Substitutions in a helical minibinder against a PEP-CTERM protein

The target was a PEP-CTERM protein-sorting domain-containing protein from Sphaerotilaceae, with this sequence: MKTTLRQALLPRIAMSLAAAVGVPASAATLSFTASYSGIANVVEIIDSTTPVLRFETFASGMGAFDLGSYRSTDVIDMSTGAGSGSNIFTAGNGDELHGTFSVQVIPTAVANVVALVGQATFAGGTGAFSGASGSASFSGTGVFTSATSAMADLTYAGEIALVPEPGSWLLLSAGMAALLFRRAGRTPAC

The starting design was a 65-residue minibinder: MSESRRDEVRRLFELARREHRAFVRLLEEARRDSPDDPEARRRIEEAMLELAIAFFFLMQEIRSL

Backbone model:
């Protein structure tokens, strides 16, 4: 009886282990939303004549998948307000989502206040975000408090596809196999 | 929009760019003349940044005419 059950369970264990080790992880498309508040600083004059400036932004807030920290760098053509850059979203456990983006800075009726609109593309990261892909639009507000600094608010909305970590499948499969082998290997008739 | 207004907007763009380049040149000369003065060089960089922000708003104002 137990030997027959063990023989019936071995194909299920092998299939589970093959799934955990040999089968590519499938991506799931999920909603991505996030809101951040922080400070953008000018960190470099790339070209004083156009002019072209580099900004760095450090912000925090609330994001999907516990992505509560945000940082970015971008390059803005100040004659047009158009720019591009890269960003990193960081979860509480330190896992990172990486992206690139384009942005348009738009003046408002209030002299020191600009609107920000743009599009981001997600391309990998670390931990849970390794192999991530997707895109989001963003909008926000920049409020210049000096020539070198602005308060920034950003809201992201879009989609992300995540790839499950292979280690999760290995741990689950190894745990299941160990449980089944312990049950099958403990024959009391001895 | 009349031809005269288009010509005036074009003249304002050219004037704005010319004045910006002239101010940039003056600041670059001041920086070159201050090789061993870190505080002066920092203040000149701040002035260049102030000029860049002012130019952004000026160019957008001209575009809105």
């Amino acid at each position: 009886m137990k030997t027959t059950l063990r023989q019936a369970l071995l194909p299920r264990i092998a299939m589970s282990l093959a799934a955990a080790v040999g089968v590519p992880a499938s991506a799931a498309t999920l909603s991505f939303t996030a809101s951040y508040s922080g400070i953008a600083n000018v960190v470099e004059i790339i070209d004083s004549t156009t002019p072209v400036l580099r900004f760095e932004t450090f912000a925090s807030g609330m994001g999907a998948f516990d992505l509560g920290s945000y940082r970015s760098t971008d390059v803005i053509d100040m004659s047009t307000g158009a720019g591009s850059g890269s960003n990193i979203f960081t979860a509480g456990n330190g896992d990172e989502l990486h992206g690139t983006f384009s942005v348009q800075v738009i003046p408002t009726a209030v002299a020191n206040v600009v609107a920000l609109v743009g599009q981001a593309t997600f391309a990998g990261g670390t931990g849970a975000f390794s192999g991530a892909s997707g895109s989001a639009s963003f909008s926000g507000t920049g409020v210049f408090t000096s020539a070198t600094s602005a308060m920034a608010d950003l809201t992201y909305a879009g989609e992300i596809a995540l790839v499950p970590e292979p280690g999760s499948w290995l741990l689950l499969s190894a745990g299941m196999a160990a449980l089944l082998f312990r049950r099958a290997g403990r024959t009391p008739a001895c | 929009m009349s031809e005269s207004r288009r010509d005036e907007v074009r003249r304002l763009f050219e004037l704005a760019r010319r004045e910006h380049r002239a101010f940039v040149r003056l600041l670059e000369e001041a920086r070159r003349d201050s090789p061993d003065d870190p505080e002066a060089r920092r203040r000149i960089e701040e002035a260049m940044l102030e000029l860049a922000i002012a130019f952004f708003f000026l160019m957008q104002e001209i575009r809105s005419l």

The site combined strands and loops of the target. The strands supplied mostly nonpolar residues, including Val42, Ile45, Leu53, Val105, Pro107, Val114 and Phe144, and the loops supplied Ser48 to Pro51, Met78 to Thr80, Ala147 and Thr148. The binder's first helix lay along the Ser48 loop, while its second reached across the strands and the loops around them. All structures here were modelled, so every effect on binding is a prediction, not a measurement. Each design made one substitution in the running best and was compared with it.

We begin with F55V, in the binder's second helix, which ranked far worse than the starting design. Phe55 had rested against the target's Pro51 and Ser79, spanning two loops. With valine, the binder could no longer be placed reliably. A short, branched side chain probably could not replace the reach and flat face of the ring.

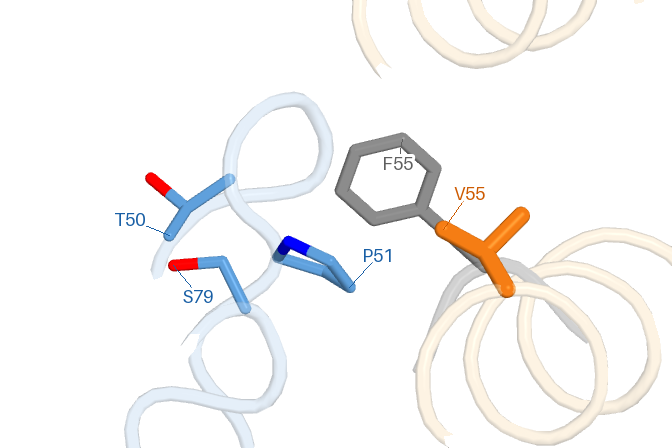
F55V is shown near the target's Thr50, Pro51 and Ser79, with the old side chain in gray, the new one in orange and target residues in blue. Dashes in these pictures mark polar contacts in a single prediction; the text goes by what most predictions agree on, which may be fewer bonds.

With Q60E, also in the second helix, predicted affinity decreased. Glutamine and glutamate both touched the target's Pro107, so the contacts did not explain the difference. The two are nearly the same shape, but glutamate carries a negative charge and cannot donate a hydrogen bond, either of which may have been a disadvantage here.

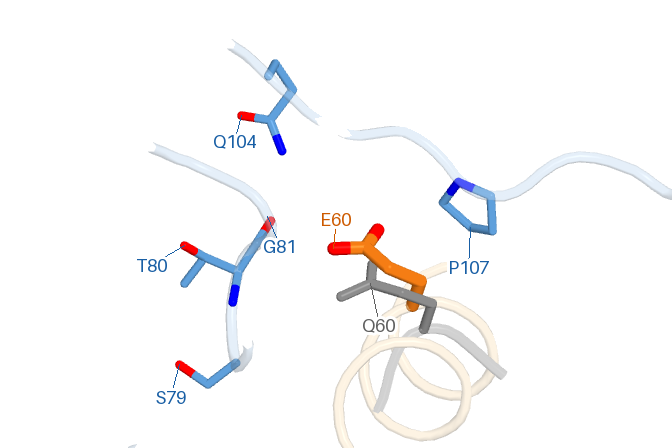
Q60E is shown with the target's Ser79, Thr80, Gly81, Gln104 and Pro107.

M48I, in the second helix, was predicted to bind more tightly and became the running best. Both the binder's methionine and the isoleucine replacing it leaned on the target's Ile45. With no new partner to account for the gain, one possibility is that the less flexible isoleucine gave up less freedom on meeting this nonpolar strand residue.

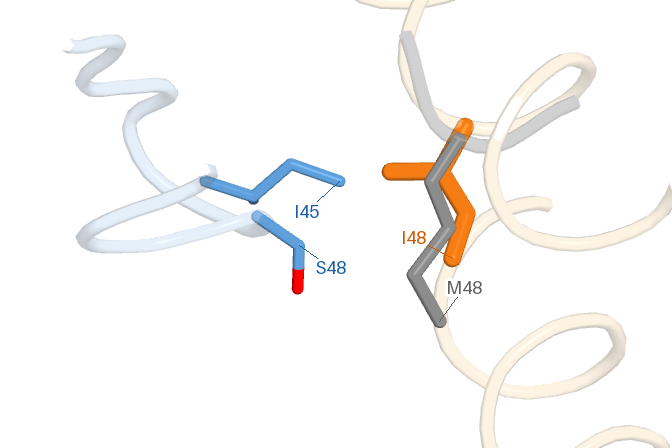
M48I is shown beside the target's Ile45 and Ser48.

F57E left the modelled interaction about as strong as before. In the running best, Phe57 of the second helix met the target's Pro107, Asn112, Val114 and Phe144. Glutamate only grazed Asn112, while the binder's Arg17 gained a packing contact with the target's Thr50. Either that compensated, or the ring contributed less than its many neighbors suggested. Phe57 was retained.

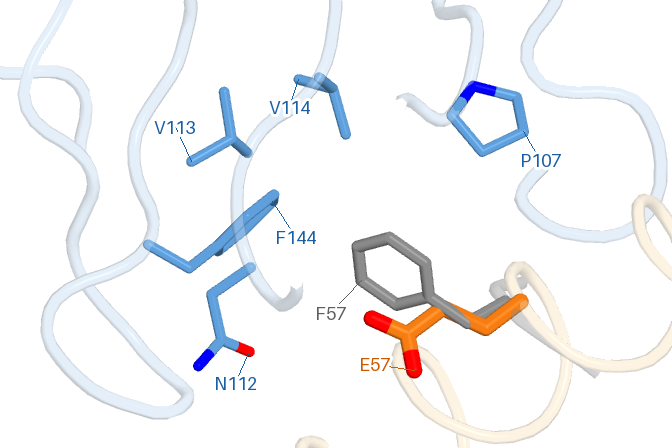
F57E is shown with the target's Pro107, Asn112, Val114 and Phe144.

R17D, in the first helix, made the modelled interaction weaker. Arg17 had donated a hydrogen bond to the backbone of the target's Thr50, whereas aspartate held no lasting contact. It is much shorter and cannot donate that bond, which plausibly explained the decline. Contacts gained elsewhere, including a hydrogen bond from the binder's Gln60 to the target's Thr80 backbone, did not make up for it.

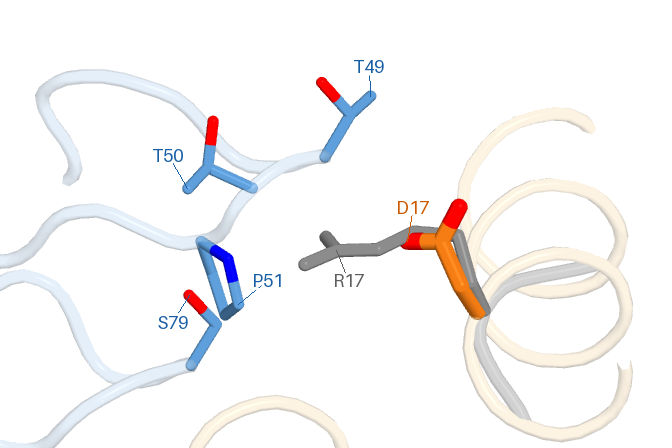
R17D is shown near the target's Thr49, Thr50, Pro51 and Ser79.

After F56E, the modelled interface deteriorated sharply. Phe56, on the second helix, had nestled among the target's Met78, Gly81, Val105 and Val114, and the variant had no dependable binding position. Glutamate removed the ring and brought a charge to a largely nonpolar patch, where shedding water would be costly. This design alone could not separate those effects.

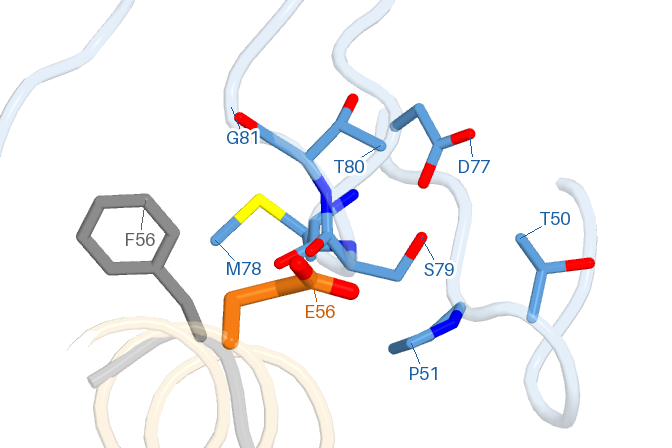
F56E, laid onto the earlier design's pose, is shown with target residues including Met78, Ser79, Thr80 and Gly81.

A52G produced a large decrease in predicted affinity. The methyl group of Ala52, in the second helix, had fitted against the target's Pro51 and Leu53, and without it the arrangement of the complex became uncertain. Glycine may have left a gap between closely fitted surfaces. It also tends to loosen helices, so the cost could have arisen partly within the binder.

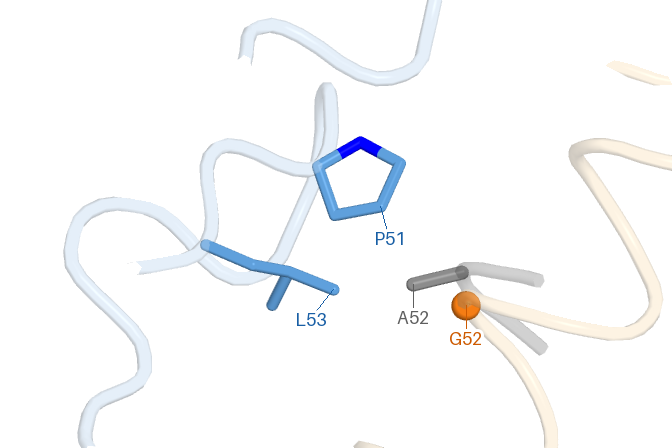
A52G is shown next to the target's Pro51 and Leu53.

V24F, in the first helix, ranked far worse. Val24 had sat against the target's Ser48, but with phenylalanine no trustworthy model of the complex emerged. Both side chains are nonpolar, which pointed to size or shape: the ring may have been too large for the space between the helix and this loop.

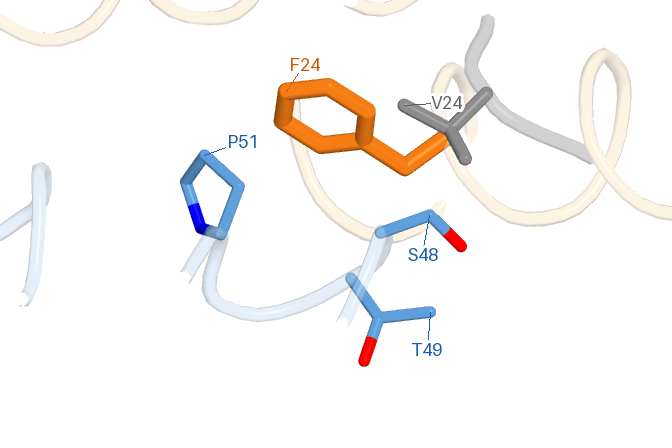
V24F is shown with the target's Ser48, Thr49 and Pro51.

For E45Q, predicted affinity was essentially unchanged. The binder's Glu45, in the second helix, had only brushed the target's Ile45, and glutamine settled against it more fully. The binder's Phe57 also picked up the target's Ala111, while its Arg21 lost touch with the target's Thr49. Removing this charge brought no evident net benefit, and glutamate stayed.

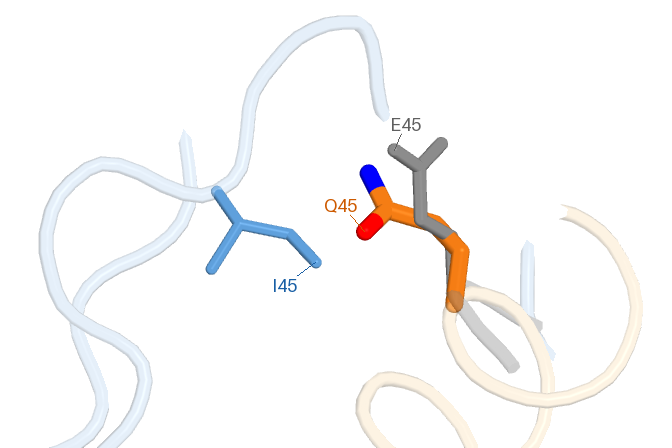
E45Q is shown beside the target's Ile45.

R63N, near the end of the second helix, ranked about level with the running best and was not adopted. Arg63 had made a hydrogen bond to the backbone of the target's Ser79. Asparagine had no persistent partner, though the binder's Phe56 gained contact with the target's Pro107. The hydrogen bond appeared dispensable, perhaps because water can readily replace such bonds at the edge of an interface.

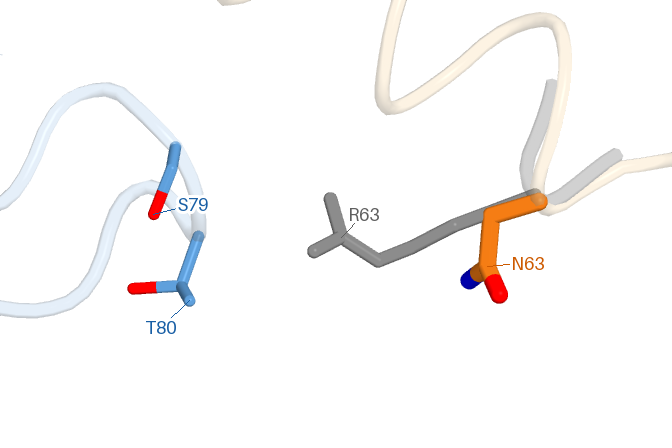
R63N is shown near the target's Ser79 and Thr80.

F56A was predicted to bind far more weakly. Alanine replaced the ring that had met the target's Met78, Gly81, Val105 and Val114, and the binder no longer docked in a well-defined way. Because alanine is uncharged and favors helices, this suggested that losing the ring was costly in itself, even without the charge that glutamate had brought.

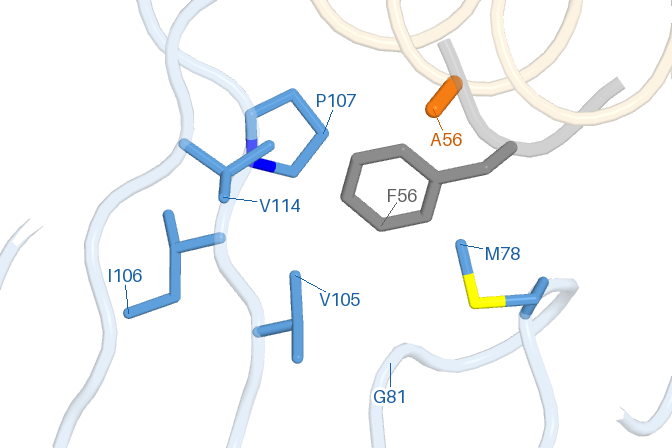
F56A is shown with target residues including Met78, Gly81, Val105 and Val114.

With V24H, the modelled interaction became much weaker. Valine's contact with the target's Ser48 gave way to a complex whose geometry was in doubt. Histidine can in principle hydrogen-bond to a serine, yet it fared as poorly as phenylalanine. A polar ring and a nonpolar ring failing alike supported the idea of limited room.

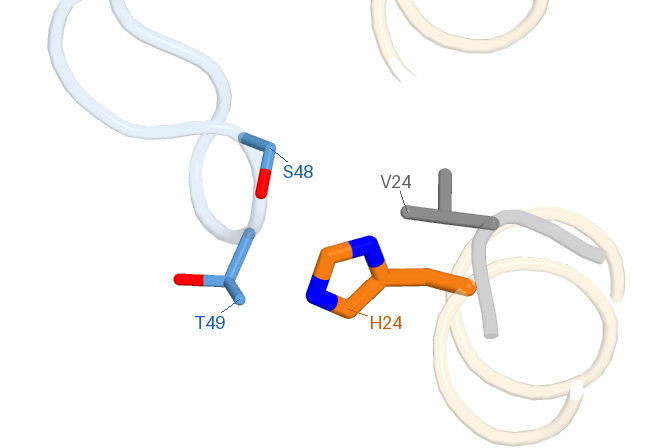
V24H is shown next to the target's Ser48 and Thr49.

R63W decreased predicted affinity. Tryptophan gave up arginine's hydrogen bond to the target's Ser79 backbone and found no stable contact in return, and the binder's Arg21 came away from the target's Thr49. Yet R63N had lost the same bond, and E45Q the same contact, without a clear penalty. The bulky, hydrophobic ring may simply have suited this polar edge poorly.

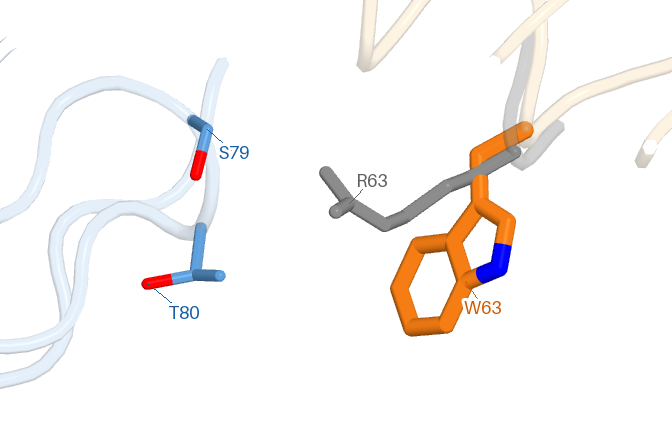
R63W is shown near the target's Ser79 and Thr80.

F56W ranked far below the running best. Where phenylalanine had lodged among the target's Met78, Gly81, Val105 and Val114, tryptophan yielded no convincing placement of the binder. Being aromatic was therefore not enough. Together with the alanine and glutamate results, this suggested a nonpolar hollow that phenylalanine filled well and a larger ring overcrowded.

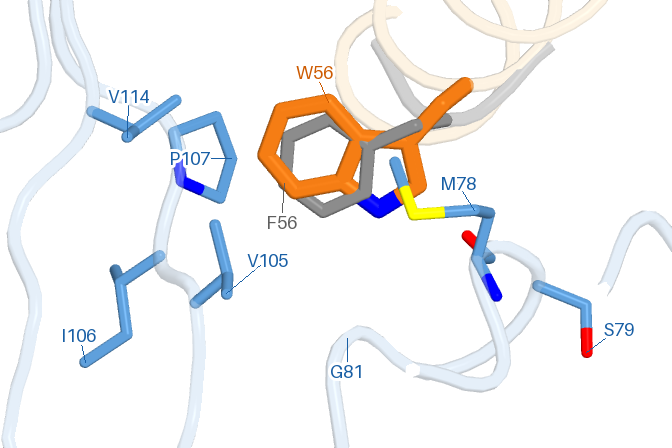
F56W is shown with target residues including Met78, Gly81, Val105, Pro107 and Val114.

L49I, in the second helix, greatly increased predicted affinity and became the running best, carrying M48I with it. Leucine had touched the target's Val42, Ile45, Leu53 and Ala147. Isoleucine kept the strand contacts and exchanged Ala147 for Thr148. Nearby, the binder's Glu45 settled onto the target's Ile45 and the binder's Ile48 reached the target's Ser48, while farther along the helix Gln60 formed a hydrogen bond to the target's Thr80 backbone. Leucine and isoleucine are the same size and differ in where they branch, so the gain probably came from shape, with the new side chain letting the whole helix sit more snugly.

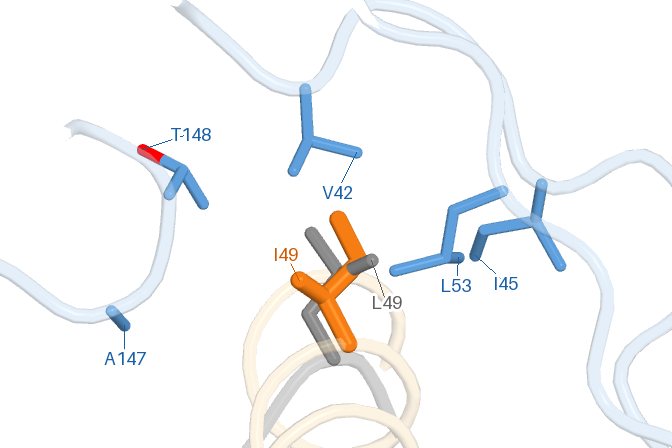
L49I is shown with the target's Val42, Ile45, Leu53, Ala147 and Thr148.

F55H made little difference to predicted affinity, and phenylalanine was kept. Histidine preserved the contacts with the target's Pro51 and Ser79. Flat rings often stack well against proline, so this position seemed to depend more on a ring than on strong hydrophobicity. That fitted the result with valine, although valine had been tried in the starting design, before either isoleucine was present.

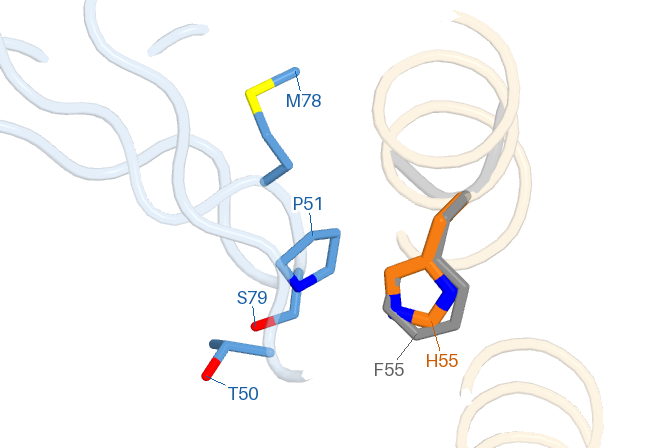
F55H is shown with the target's Thr50, Pro51, Met78 and Ser79.

With E50V, the modelled interface neither improved nor deteriorated appreciably. The binder's Glu50, in the second helix, lay against the target's Ala147, and valine did the same. A charged and a nonpolar side chain served about equally, suggesting that this small loop residue asked little of its partner. The running best kept glutamate.

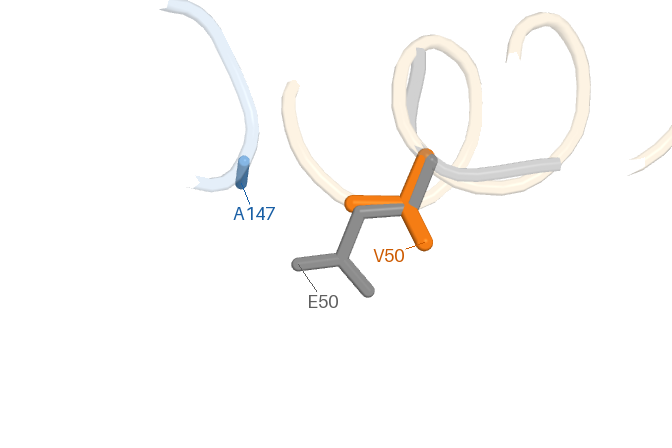
E50V is shown beside the target's Ala147.

E45M ranked about the same as the running best and was not carried forward. The binder's Glu45 already rested on the target's Ile45, and methionine reproduced that contact. Glutamate, glutamine and methionine all have nonpolar carbons near the backbone, which may have been all that this contact required.

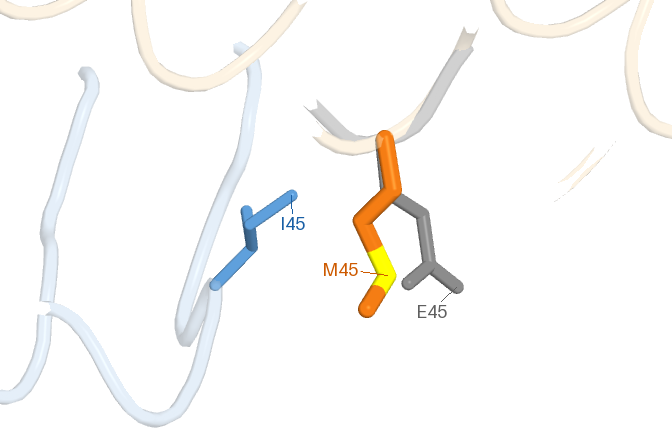
E45M is shown next to the target's Ile45.

The best design overall combined M48I and L49I. It ranked far better than the start, and its interface was modelled with confidence. Its sequence was: MSESRRDEVRRLFELARREHRAFVRLLEEARRDSPDDPEARRRIEEAIIELAIAFFFLMQEIRSL

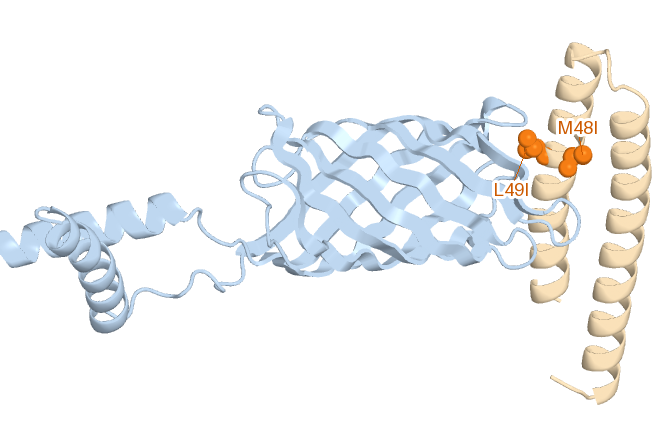
The whole final complex is shown with the target in pale blue, the binder in pale orange and the side chains that differ from the start as orange spheres.

What did this target want from a binder? The predictions favored a closely fitted, largely nonpolar face on the second helix. They preferred isoleucine at binder position 48, against the target's Ile45, and especially at position 49, among the target's Val42, Ile45, Leu53 and Thr148. Position 52 did best with alanine against the target's Pro51 and Leu53. Position 55 favored a flat ring, phenylalanine or histidine, over the target's Pro51 and Ser79, and position 56 favored phenylalanine at the target's Met78, Gly81 and Val105.

Around that core, the predictions favored the compact Val24 on the binder beside the target's Ser48, and the neutral Gln60, able to donate a hydrogen bond to the target's Thr80 backbone. Arginine was preferable to aspartate at binder position 17, although its bond to the target's Thr50 was not evident in the final model. Binder positions 45, 50 and 57 tolerated the substitutions tried without gaining from them, and position 63 accepted either polar side chain.

The changes to avoid, according to the predictions, were above all a ring at binder position 24, glycine at 52, valine at 55, and a smaller, larger or charged replacement at 56. Acidic residues at 17 and 60 and tryptophan at 63 carried lesser penalties. The modelled gains came from refining the shape of side chains that were already nonpolar and already in contact with the target's Ile45.